# Editing a nanobody against a stress-response A/B barrel protein

The target was a stress-response A/B barrel domain-containing protein from Pentapetalae.

Target sequence: MEEAKGVVKHVLLAKFKEGTAQDQIDQLIKDYANLVNLIEPMKSFQWGKNVSIENLHQDFTHIFESTFESTEGVAEYVAHPAHVEYANLFLANLEKVLVIDYKPTTKVSNNQNDTTDRLQTLSSLYNCRISCKALEFIFTITSSFKAADVCVPKPTESLIFKSCSASSKSPMASS

Starting nanobody, numbered sequentially along the chain: QVQLQESGGGLVQAGGSLRLSCAASGNDSDLGAMGWYRQAPGKEREFVAAIFTGGSAAYADSVKGRFTISRDNAKNTVYLQMNSLKPEDTAVYYCASGSKGYWGQGTQVTVSS

In silico complex, binder last:
């Protein structure tokens, strides 16, 4: 298996508070997309409504995906003034939120006919299940500082800042 | 579909003030978040400030307390009030809005010591 070169996916699952106007949701999404122009490490953005039919979606309605070239790029994004301010606006409108940052793993296929086709098919199914399992895995592994917060739909900017601060604790410098 | 025109740059002495404007024109008046970047010679573009549709603003640490971003939705215009200017603020200032890749032509700000 080969890790994708310098790619980190930032995945945000959201459910908006009941009664949030569609115009307000549209404005929030437009502002989210514009972060690509305002935050250099954020290389791309896409989003969609949940169309899952397996009923394993835990009522999340929207998914937002951003691409970064490194975990350092994600940390810069999280601390970026535009993100900090946007997160305050966005999270205040959410009933619940879940954020996963991951490095995609891709099986490099050997170009041998039937074997290659079978391996690519299996890899696609595996990556789909890893995405669901990665959400569960991350919650389990981060039990020391994020498990309860991630399982509770309580969007707070302080949780985002706390994760960023924890990764930079070695310097001990105040901002 | 949206055209951005920056203005208000110029030459100013350190400690002085300038006000940049970014007028948006085109068929769509709902621009979403807007912001300012700057690029000094030989450097990469640097985030300066952003303002969201609801009026909230964000600033780079290097300009906090000196620069103020605002918007006039009736005029589709974003302003950057720059006070206490330093030679380090010398750059071409670009307005950004809309989808990725929407930039104005830029306006030169030169701060002499």
């Amino acid at each position: 298996m080969e890790e994708a070169k310098g790619v980190v996916k930032h995945v945000l699952l959201a459910k908006f508070k009941e009664g949030t106007a569609q115009d307000q949701i549209d404005q929030l999404i437009k502002d989210y997309a514009n972060l690509v122009n305002l935050i250099e490490p954020m290389k791309s953005f896409q989003w969609g409504k949940n169309v899952s039919i397996e009923n394993l979606h835990q009522d999340f309605t929207h998914i937002f995906e951003s691409t970064f070239e490194s975990t350092e790029g994600v940390a810069e994004y999280v601390a970026h003034p535009a993100h900090v301010e946007y997160a305050n606006l966005f999270l205040a409108n959410l009933e619940k939120v879940l954020v996963i940052d991951y490095k995609p793993t891709t099986k490099v296929s050997n170009n041998q006919n039937d074997t290659t086709d079978r391996l690519q098919t299996l890899s696609s199914l595996y990556n789909c299940r890893i995405s669901c399992k990665a959400l569960e895995f991350i919650f389990t592994i981060t039990s020391s500082f994020k498990a309860a917060d991630v399982c509770v739909p309580k969007p707070t900017e302080s949780l985002i800042f706390k994760s960023c601060s924890a990764s930079s604790k070695s310097p001990m410098a105040s901002s | 579909q949206v055209q951005l025109q920056e203005s208000g740059g110029g030459l100013v002495q350190a400690g002085g003030s300038l006000r940049l404007s970014c007028a948006a024109s085109g068929n769509d008046s709902d621009l979403g978040a807007m912001g300012w970047y700057r690029q000094a010679p030989g450097k990469e573009r640097e985030f300066v400030a952003a303002i969201f549709t609801g009026g909230s603003a964000a600033y780079a640490d290097s300009v906090k307390g000196r620069f103020t971003i605002s918007r006039d939705n009736a005029k589709n215009t974003v302003y950057l009030q720059m006070n206490s200017l330093k030679p380090e603020d010398t750059a071409v200032y670009y307005c950004a809005s809309g989808s990725k890749g929407y930039w104005g032509q830029g306006t030169q700000v030169t701060v002499s010591s």

Every structure and every change in binding described here was computed, and none was measured.

## 1. Leu31→Ile and Gly98→Arg

With Leu31→Ile in CDR1 and Gly98→Arg in CDR3, predicted affinity stayed about the same. The backbone of Leu31 had hydrogen-bonded to the target's Asn34, whereas isoleucine made no lasting contact. Arg98 kept glycine's backbone hydrogen bond to the target's Asn37, but its long, charged side chain found no partner. The starting sequence remained the working design.

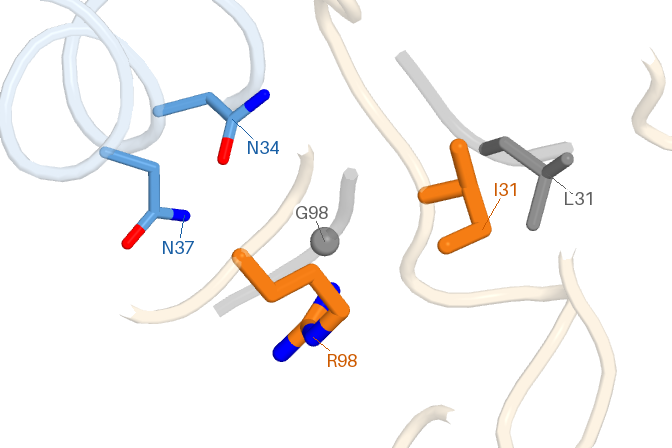
Leu31→Ile and Gly98→Arg near the target's Asn34 and Asn37, with old side chains in gray, new ones in orange and target residues in blue. The close-ups each come from a single predicted structure, whose polar contacts are dashed; the discussion ignores those that don't recur across predictions.

## 2. Ser99→Gln

The CDR3 mutant Ser99→Gln was predicted to bind better. Serine had only grazed the target's Asn34 and Asn37, while Gln99 formed a backbone hydrogen bond to Asn37. The binder's Asp30 also began to pack against the target's Lys30. Because the new bond came from the backbone, glutamine may have helped by changing how the loop sat. This became the working design.

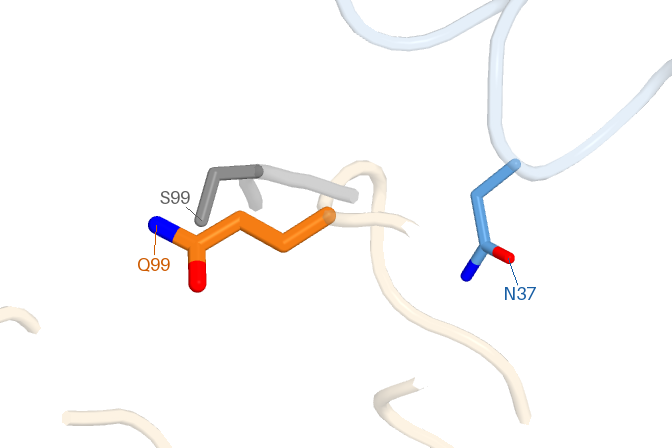
Ser99→Gln beside the target's Asn37.

## 3. Gly32→Phe and Ala58→Lys

Computed binding went down sharply with Gly32→Phe in CDR1 and Ala58→Lys in CDR2, and the mutant could not be placed reliably on the target. Gly32 had lain lightly against the target's Lys30, Asp31 and Asn34, and Ala58 had packed against its Pro81 and Glu85. Both edits put a large side chain where a small one approached a helix, so either could have caused crowding. Neither was kept.

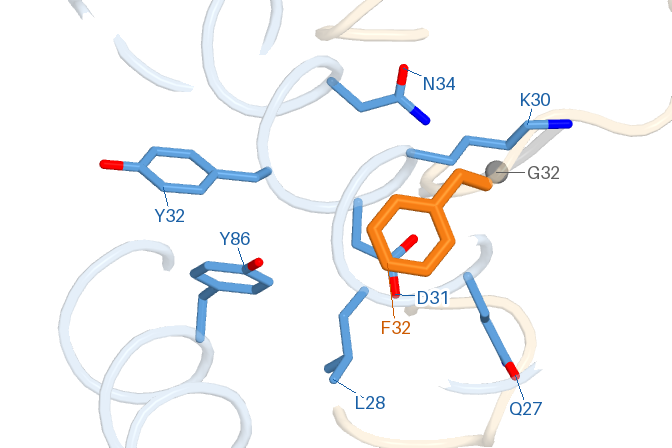
Gly32→Phe laid onto the earlier design's pose, near the target's Lys30, Asp31 and Asn34.

## 4. Phe52→Glu and Ser97→Asn

Pairing Phe52→Glu in CDR2 with Ser97→Asn in CDR3 made binding far less likely, by the model, and left no dependable pose. The ring of Phe52 had rested on the target's Asp31, Leu35, Ala82, Glu85 and Tyr86. Glutamate would replace that nonpolar surface with a negative charge near acidic residues, a plausible source of trouble. However, Ser97 had made a backbone hydrogen bond to the target's Asn37, and its replacement may also have mattered. The working design was unchanged.

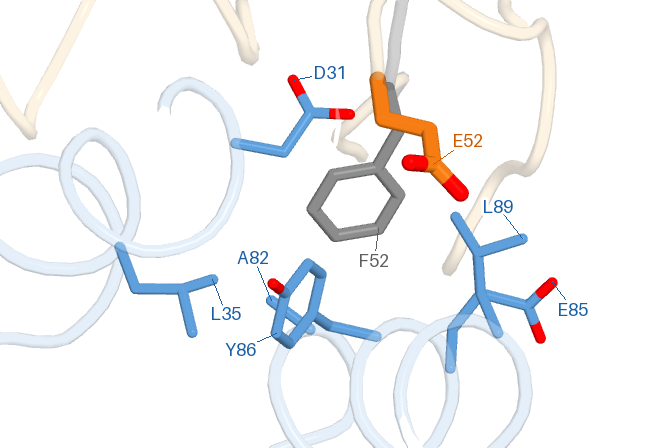
Phe52→Glu laid onto the earlier design's pose, among the target's Asp31, Leu35, Ala82, Glu85, Tyr86 and Leu89.

## 5. Gly98→Thr

Gly98→Thr alone was predicted to bind much more weakly, with no trustworthy placement. In the working design, this CDR3 glycine just brushed the target's Asn34 and Asn37. Arginine had been tolerated here in mutant 1, although in a different sequence background, so size alone seemed an unlikely explanation. Threonine branches right next to the backbone and may have restricted the loop's shape. Glycine was retained.

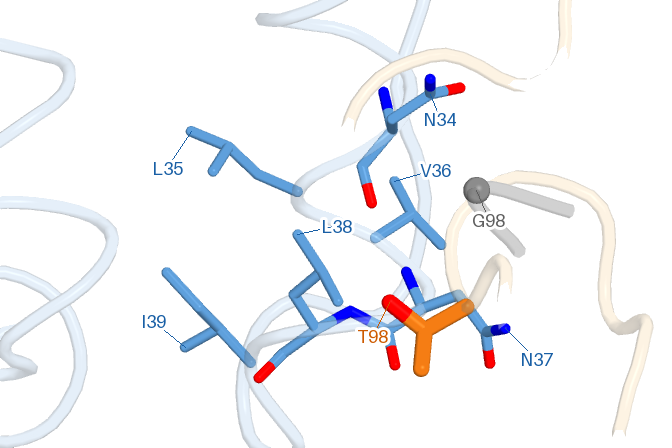
Gly98→Thr laid onto the earlier design's pose, by the target's Asn34, Asn37 and Leu38.

## 6. Ser56→His

Predicted affinity fell with Ser56→His in CDR2. Serine had packed against the target's Glu85, and the larger histidine reached Leu89 as well. The contacts did not explain the loss, but they showed that touching more of the target need not improve a prediction. The edit was dropped.

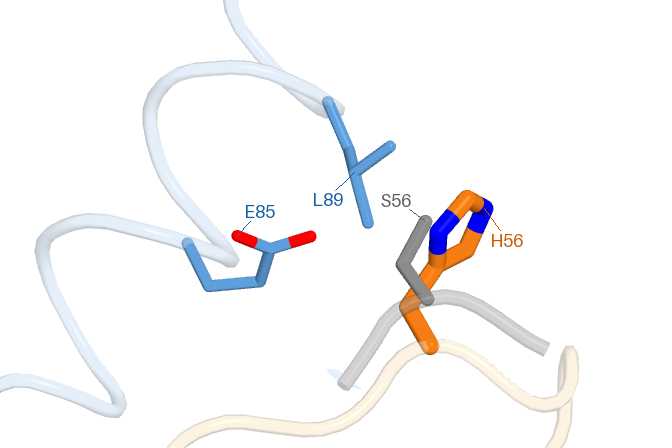
Ser56→His next to the target's Glu85 and Leu89.

## 7. Gly98→Ile

Gly98→Ile was predicted to bind far worse. Glycine's light contact with the target's Asn34 and Asn37 gave way to a complex that could not be modelled with confidence. Isoleucine shares threonine's branching but lacks its hydroxyl, which suggested that the problem at this position was shape more than polarity. The working design stood.

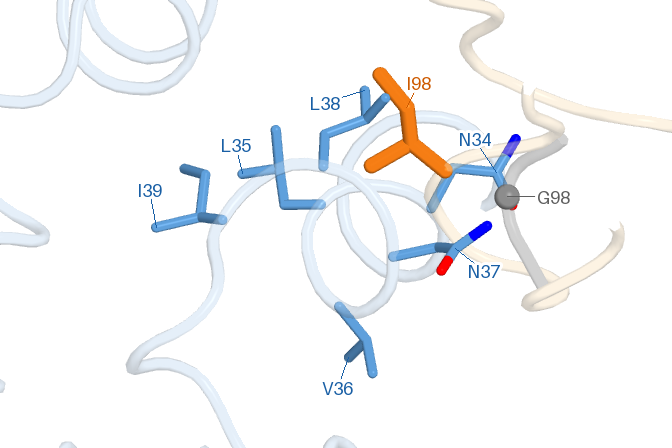
Gly98→Ile laid onto the earlier design's pose, by the target's Asn34, Asn37 and Leu38.

## 8. Ala33→Met and Phe52→Trp

The mutant carrying Ala33→Met in CDR1 and Phe52→Trp in CDR2 was much less likely to bind, by the model, and its position was uncertain. The binder's Ala33 had packed against the target's Asp31 and Asn34, with a backbone hydrogen bond to Asp31. Tryptophan kept position 52 aromatic, but needed more room between the target's Leu35 and Tyr86. Either enlargement might have pushed the surfaces apart, and both were discarded.

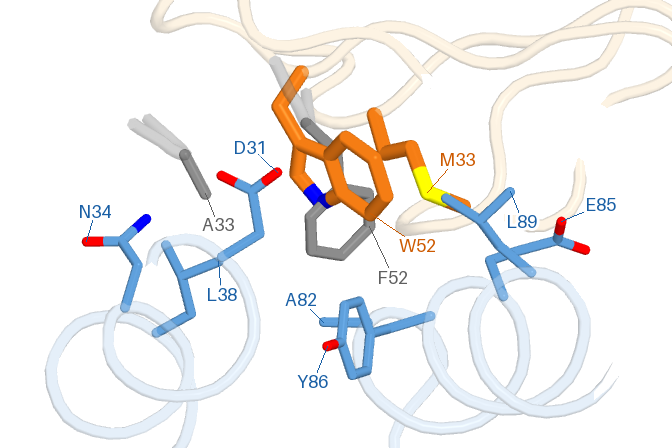
Ala33→Met and Phe52→Trp with the target's Asp31, Asn34, Glu85 and Tyr86.

## 9. Gln99→Ile

With Gln99→Ile, computed binding went down steeply and no reliable pose emerged. Gln99 had supplied a backbone hydrogen bond to the target's Asn37. Isoleucine has the same backbone groups, but its branched, nonpolar side chain may have suited this loop and its polar surroundings less well than serine or glutamine did. Glutamine stayed.

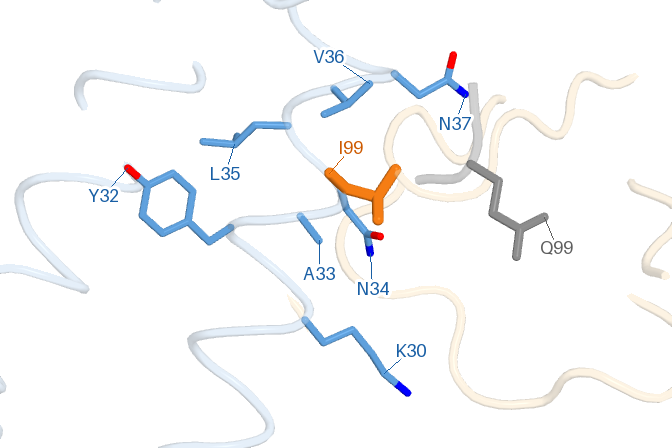
Gln99→Ile laid onto the earlier design's pose, near the target's Ala33, Asn34 and Asn37.

## 10. Phe52→Gly and Gly98→His

Phe52→Gly together with Gly98→His was predicted to bind far more weakly, without a settled placement. The first edit removed the whole side chain that had lain across the target's Leu35, Ala82 and Tyr86. The second added a ring where glycine had skimmed its Asn34 and Asn37. Their effects could not be separated, and neither was carried forward.

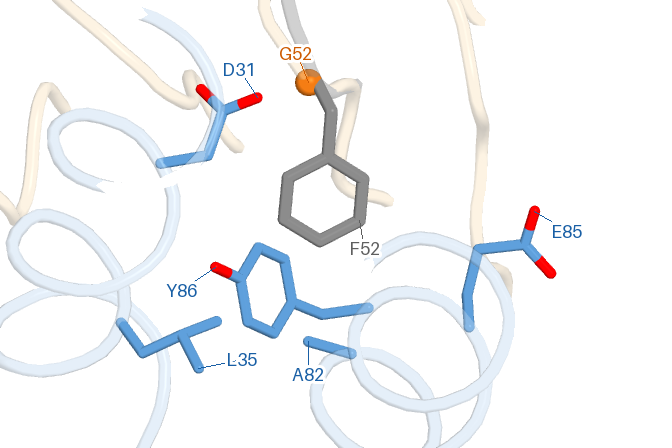
Phe52→Gly laid onto the earlier design's pose, facing the target's Asp31, Leu35, Ala82, Glu85 and Tyr86.

## 11. Phe52→Leu and Gly98→Asp

Predicted affinity fell a long way for Phe52→Leu with Gly98→Asp, and this complex too was poorly defined. Leucine kept position 52 hydrophobic, but offered less surface than the ring had to the target's Leu35 and Tyr86. Aspartate brought a charge and a less flexible backbone close to the target's Asn37. Either could have been responsible, and the working design stayed as it was.

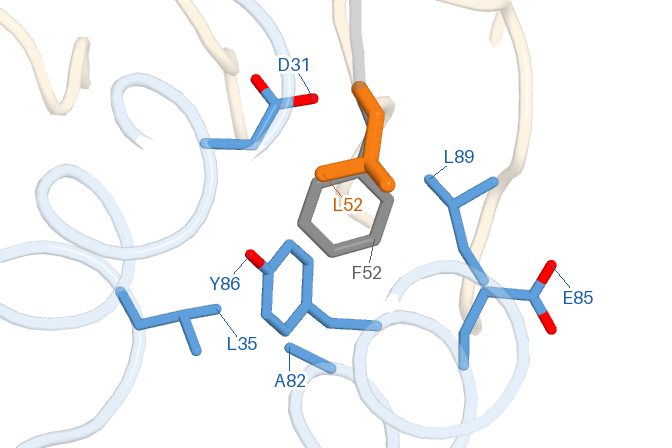
Phe52→Leu laid onto the earlier design's pose, among the target's Asp31, Leu35, Ala82, Glu85, Tyr86 and Leu89.

## 12. Thr53→Ser and Tyr102→Met

The mutant with Thr53→Ser in CDR2 and Tyr102→Met in CDR3 was predicted to bind more tightly. Ser53 kept threonine's backbone and side-chain hydrogen bonds to the target's Asp31, along with its packing against Gln27. It gave up a hydrogen bond to Gln27 and the packing against Asp31. Tyr102 had made no persistent contact, whereas Met102 formed a backbone hydrogen bond to the target's Asn37.

The gain could have come from either edit, and both entered the working design.

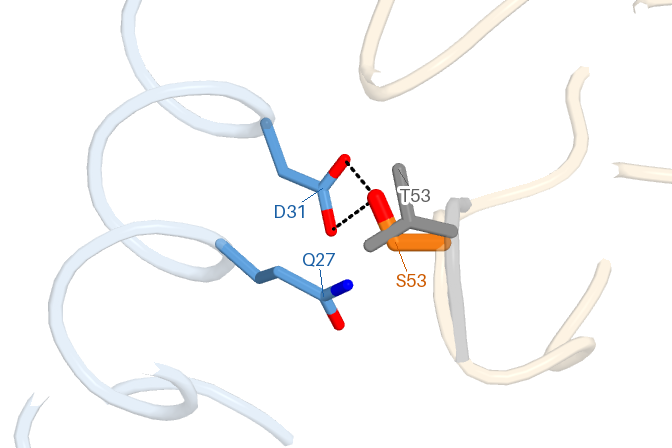
Thr53→Ser beside the target's Gln27 and Asp31.

## 13. Met34→Phe and Lys100→Gly

Computed binding went up with Met34→Phe in CDR1 and Lys100→Gly in CDR3. Position 34 only brushed the target's Leu38, before and after. Lys100 had hydrogen-bonded to the backbone of the target's Val36, Glu40 and Met42 and packed against Val36 and Lys43. Glycine gave all of this up and merely grazed Asn37.

Neighboring contacts shifted as well. The binder's Gly98 gained a backbone hydrogen bond to the target's Asn37, while Gln99 gained a hydrogen bond to Asn34 and Ala33 packed against that same residue. The binder's Leu31 lost its backbone bond to Asn34, and Ala33 lost its hold on Asp31. A more flexible CDR3 may have settled better against the asparagines, though Phe34 could also have reshaped the loops. Both edits were carried forward.

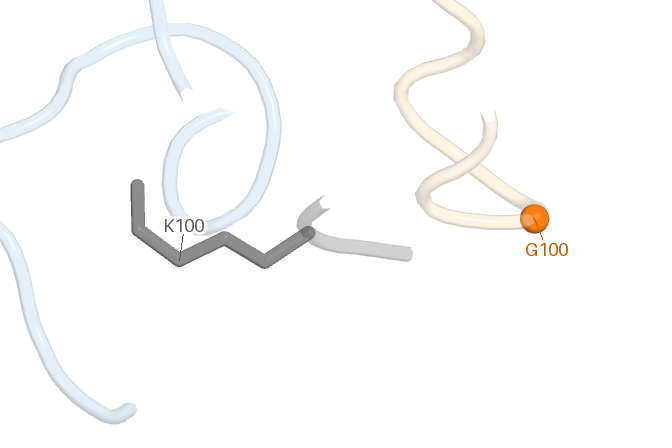
Lys100→Gly with the old binder laid onto the new pose, where no target residue is close enough to be drawn.

## 14. Gly35→Asp and Ala50→Met

Gly35→Asp in CDR1 and Ala50→Met in CDR2 gave a mutant predicted to bind much worse, with no convincing pose. The binder's Gly35 had made only faint contact with the target's Leu38, as had Ala50 with Ala82. Their small size may have left room for those nonpolar residues, which a carboxylate or a long methionine would take away. The pair was set aside.

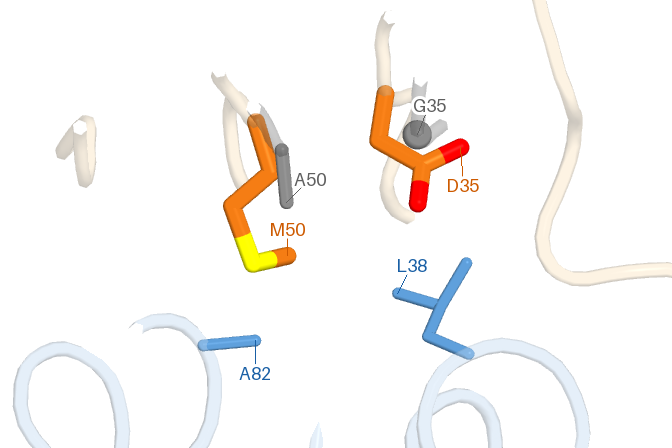
Gly35→Asp and Ala50→Met near the target's Leu38 and Ala82.

## 15. Phe52→Gln and Ser56→Asp

By the model, Phe52→Gln with Ser56→Asp was far less likely to bind, and its placement was unreliable. In the working design, these CDR2 residues both packed against the target's Glu85 and Leu89, with Phe52 extending across Asp31, Leu35, Ala82 and Tyr86. Glutamine would cover the nonpolar part of this patch poorly, and aspartate might be repelled by Glu85. Neither edit was adopted.

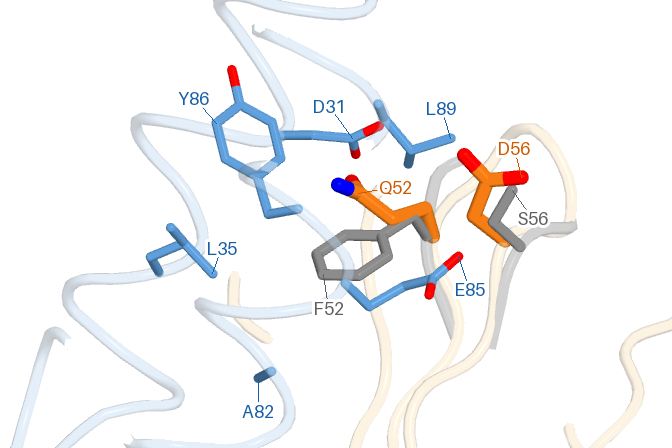
Phe52→Gln and Ser56→Asp laid onto the earlier design's pose, near the target's Leu35, Glu85, Tyr86 and Leu89.

## 16. Gly54→Asp and Gln99→Tyr

Combining Gly54→Asp in CDR2 with Gln99→Tyr in CDR3 caused a large fall in predicted affinity. Gly54 had been in slight contact with the target's Gln27 and Asp31, but aspartate lay against Leu89 instead. Tyr99 packed against the target's Ala33 and lost glutamine's hydrogen bond to Asn34.

The binder's Ala33 regained a backbone bond to the target's Asp31, and its Tyr37 bonded to the backbone of Ile39. These changes suggested a shifted pose, perhaps from repulsion between Asp54 and Asp31 or from the bulk of tyrosine. The working design was retained.

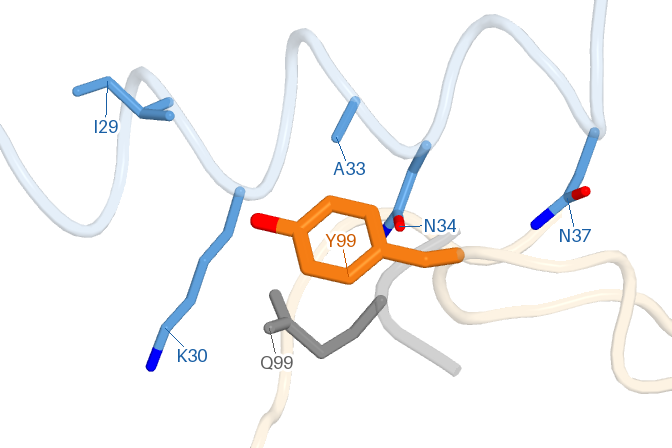
Gln99→Tyr with the old binder laid onto the new pose, near the target's Ala33, Asn34 and Asn37.

## 17. Phe52→Leu

On its own, Phe52→Leu was predicted to bind much more weakly. Leucine still packed against the target's Asp31, Glu85 and Tyr86, but no longer against Leu35, Ala82 or Leu89. The binder's Ala33 also lost its backbone hydrogen bond to the target's Asn34. This mutant isolated position 52 and suggested that hydrophobicity was not enough: the breadth of the flat ring seemed necessary to reach the nonpolar residues. Phenylalanine was kept.

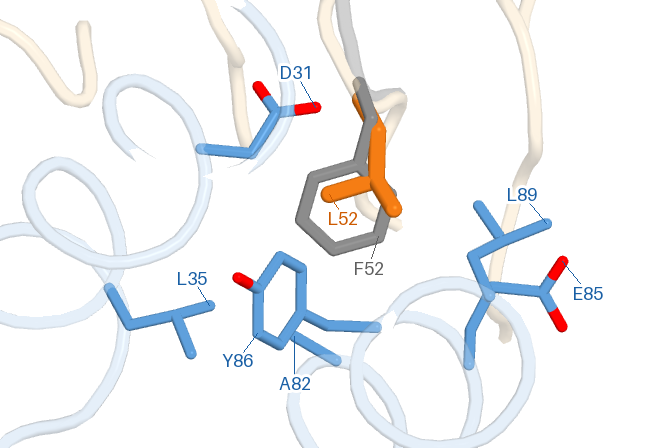
Phe52→Leu among the target's Asp31, Leu35, Ala82, Glu85, Tyr86 and Leu89.

## 18. Ala58→Val and Tyr59→Phe

Computed binding went down for the CDR2 pair Ala58→Val and Tyr59→Phe. Valine kept alanine's packing against the target's Pro81 and Glu85 and added Ala82, while position 59 still only grazed Pro81. The binder's Tyr37 gained a hydrogen bond to the target's His80, and Ser56 exchanged packing against Glu85 for a hydrogen bond to it. These contacts offered no clear reason for the decline. Both edits were left out.

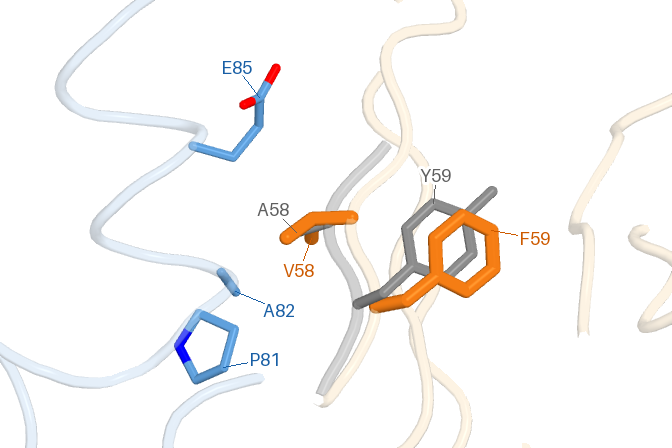
Ala58→Val and Tyr59→Phe by the target's Pro81, Ala82 and Glu85.

## The final design

The best design was mutant 13, which carried Met34→Phe, Thr53→Ser, Ser99→Gln, Lys100→Gly and Tyr102→Met. It was predicted to bind far better than the starting nanobody, and its interface was modelled with confidence.

Final sequence: QVQLQESGGGLVQAGGSLRLSCAASGNDSDLGAFGWYRQAPGKEREFVAAIFSGGSAAYADSVKGRFTISRDNAKNTVYLQMNSLKPEDTAVYYCASGQGGMWGQGTQVTVSS

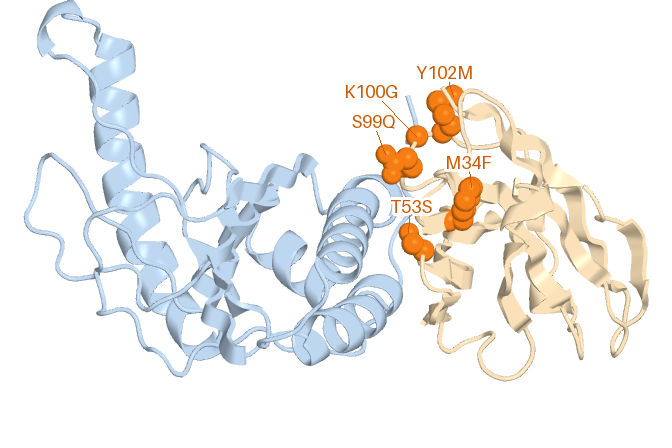
The whole final complex, with the target in pale blue, the binder in pale orange and side chains that differ from the start as orange spheres.

## What this target wants from a binder

The predictions favored phenylalanine at binder position 52, spanning the target's Asp31, Leu35, Ala82, Glu85, Tyr86 and Leu89. Leucine alone was strongly disfavored, as was every paired mutant that replaced the ring. Small residues flanked it, with Ser56 against the target's Glu85 and Leu89, and Ala58 against Pro81 and Glu85. Framework aromatics, never edited, extended the packing: Phe47 lay on the target's His80, Pro81 and Ala82, and Tyr37 packed against Leu38 and hydrogen-bonded to its backbone.

Along the target's helix from Gln27 to Asn37, the predictions favored polar and backbone contacts. The binder's Asp30 formed a salt bridge with Lys30, and a small hydroxyl side chain at position 53 bonded to Asp31. The backbone of the binder's Ala33 and the amide of Gln99 met Asn34, while the backbone of Gly98 met Asn37. Glycine at 100 and methionine at 102 belonged to favored pairs, so their separate contributions were unresolved.

The clearest things to avoid, by the model, were shrinking Phe52, threonine or isoleucine at 98, isoleucine at 99 and histidine at 56. Paired mutants also cautioned, less firmly, against added bulk at binder positions 32, 33, 35, 50 and 58, and against acidic side chains near the target's Asp31 and Glu85.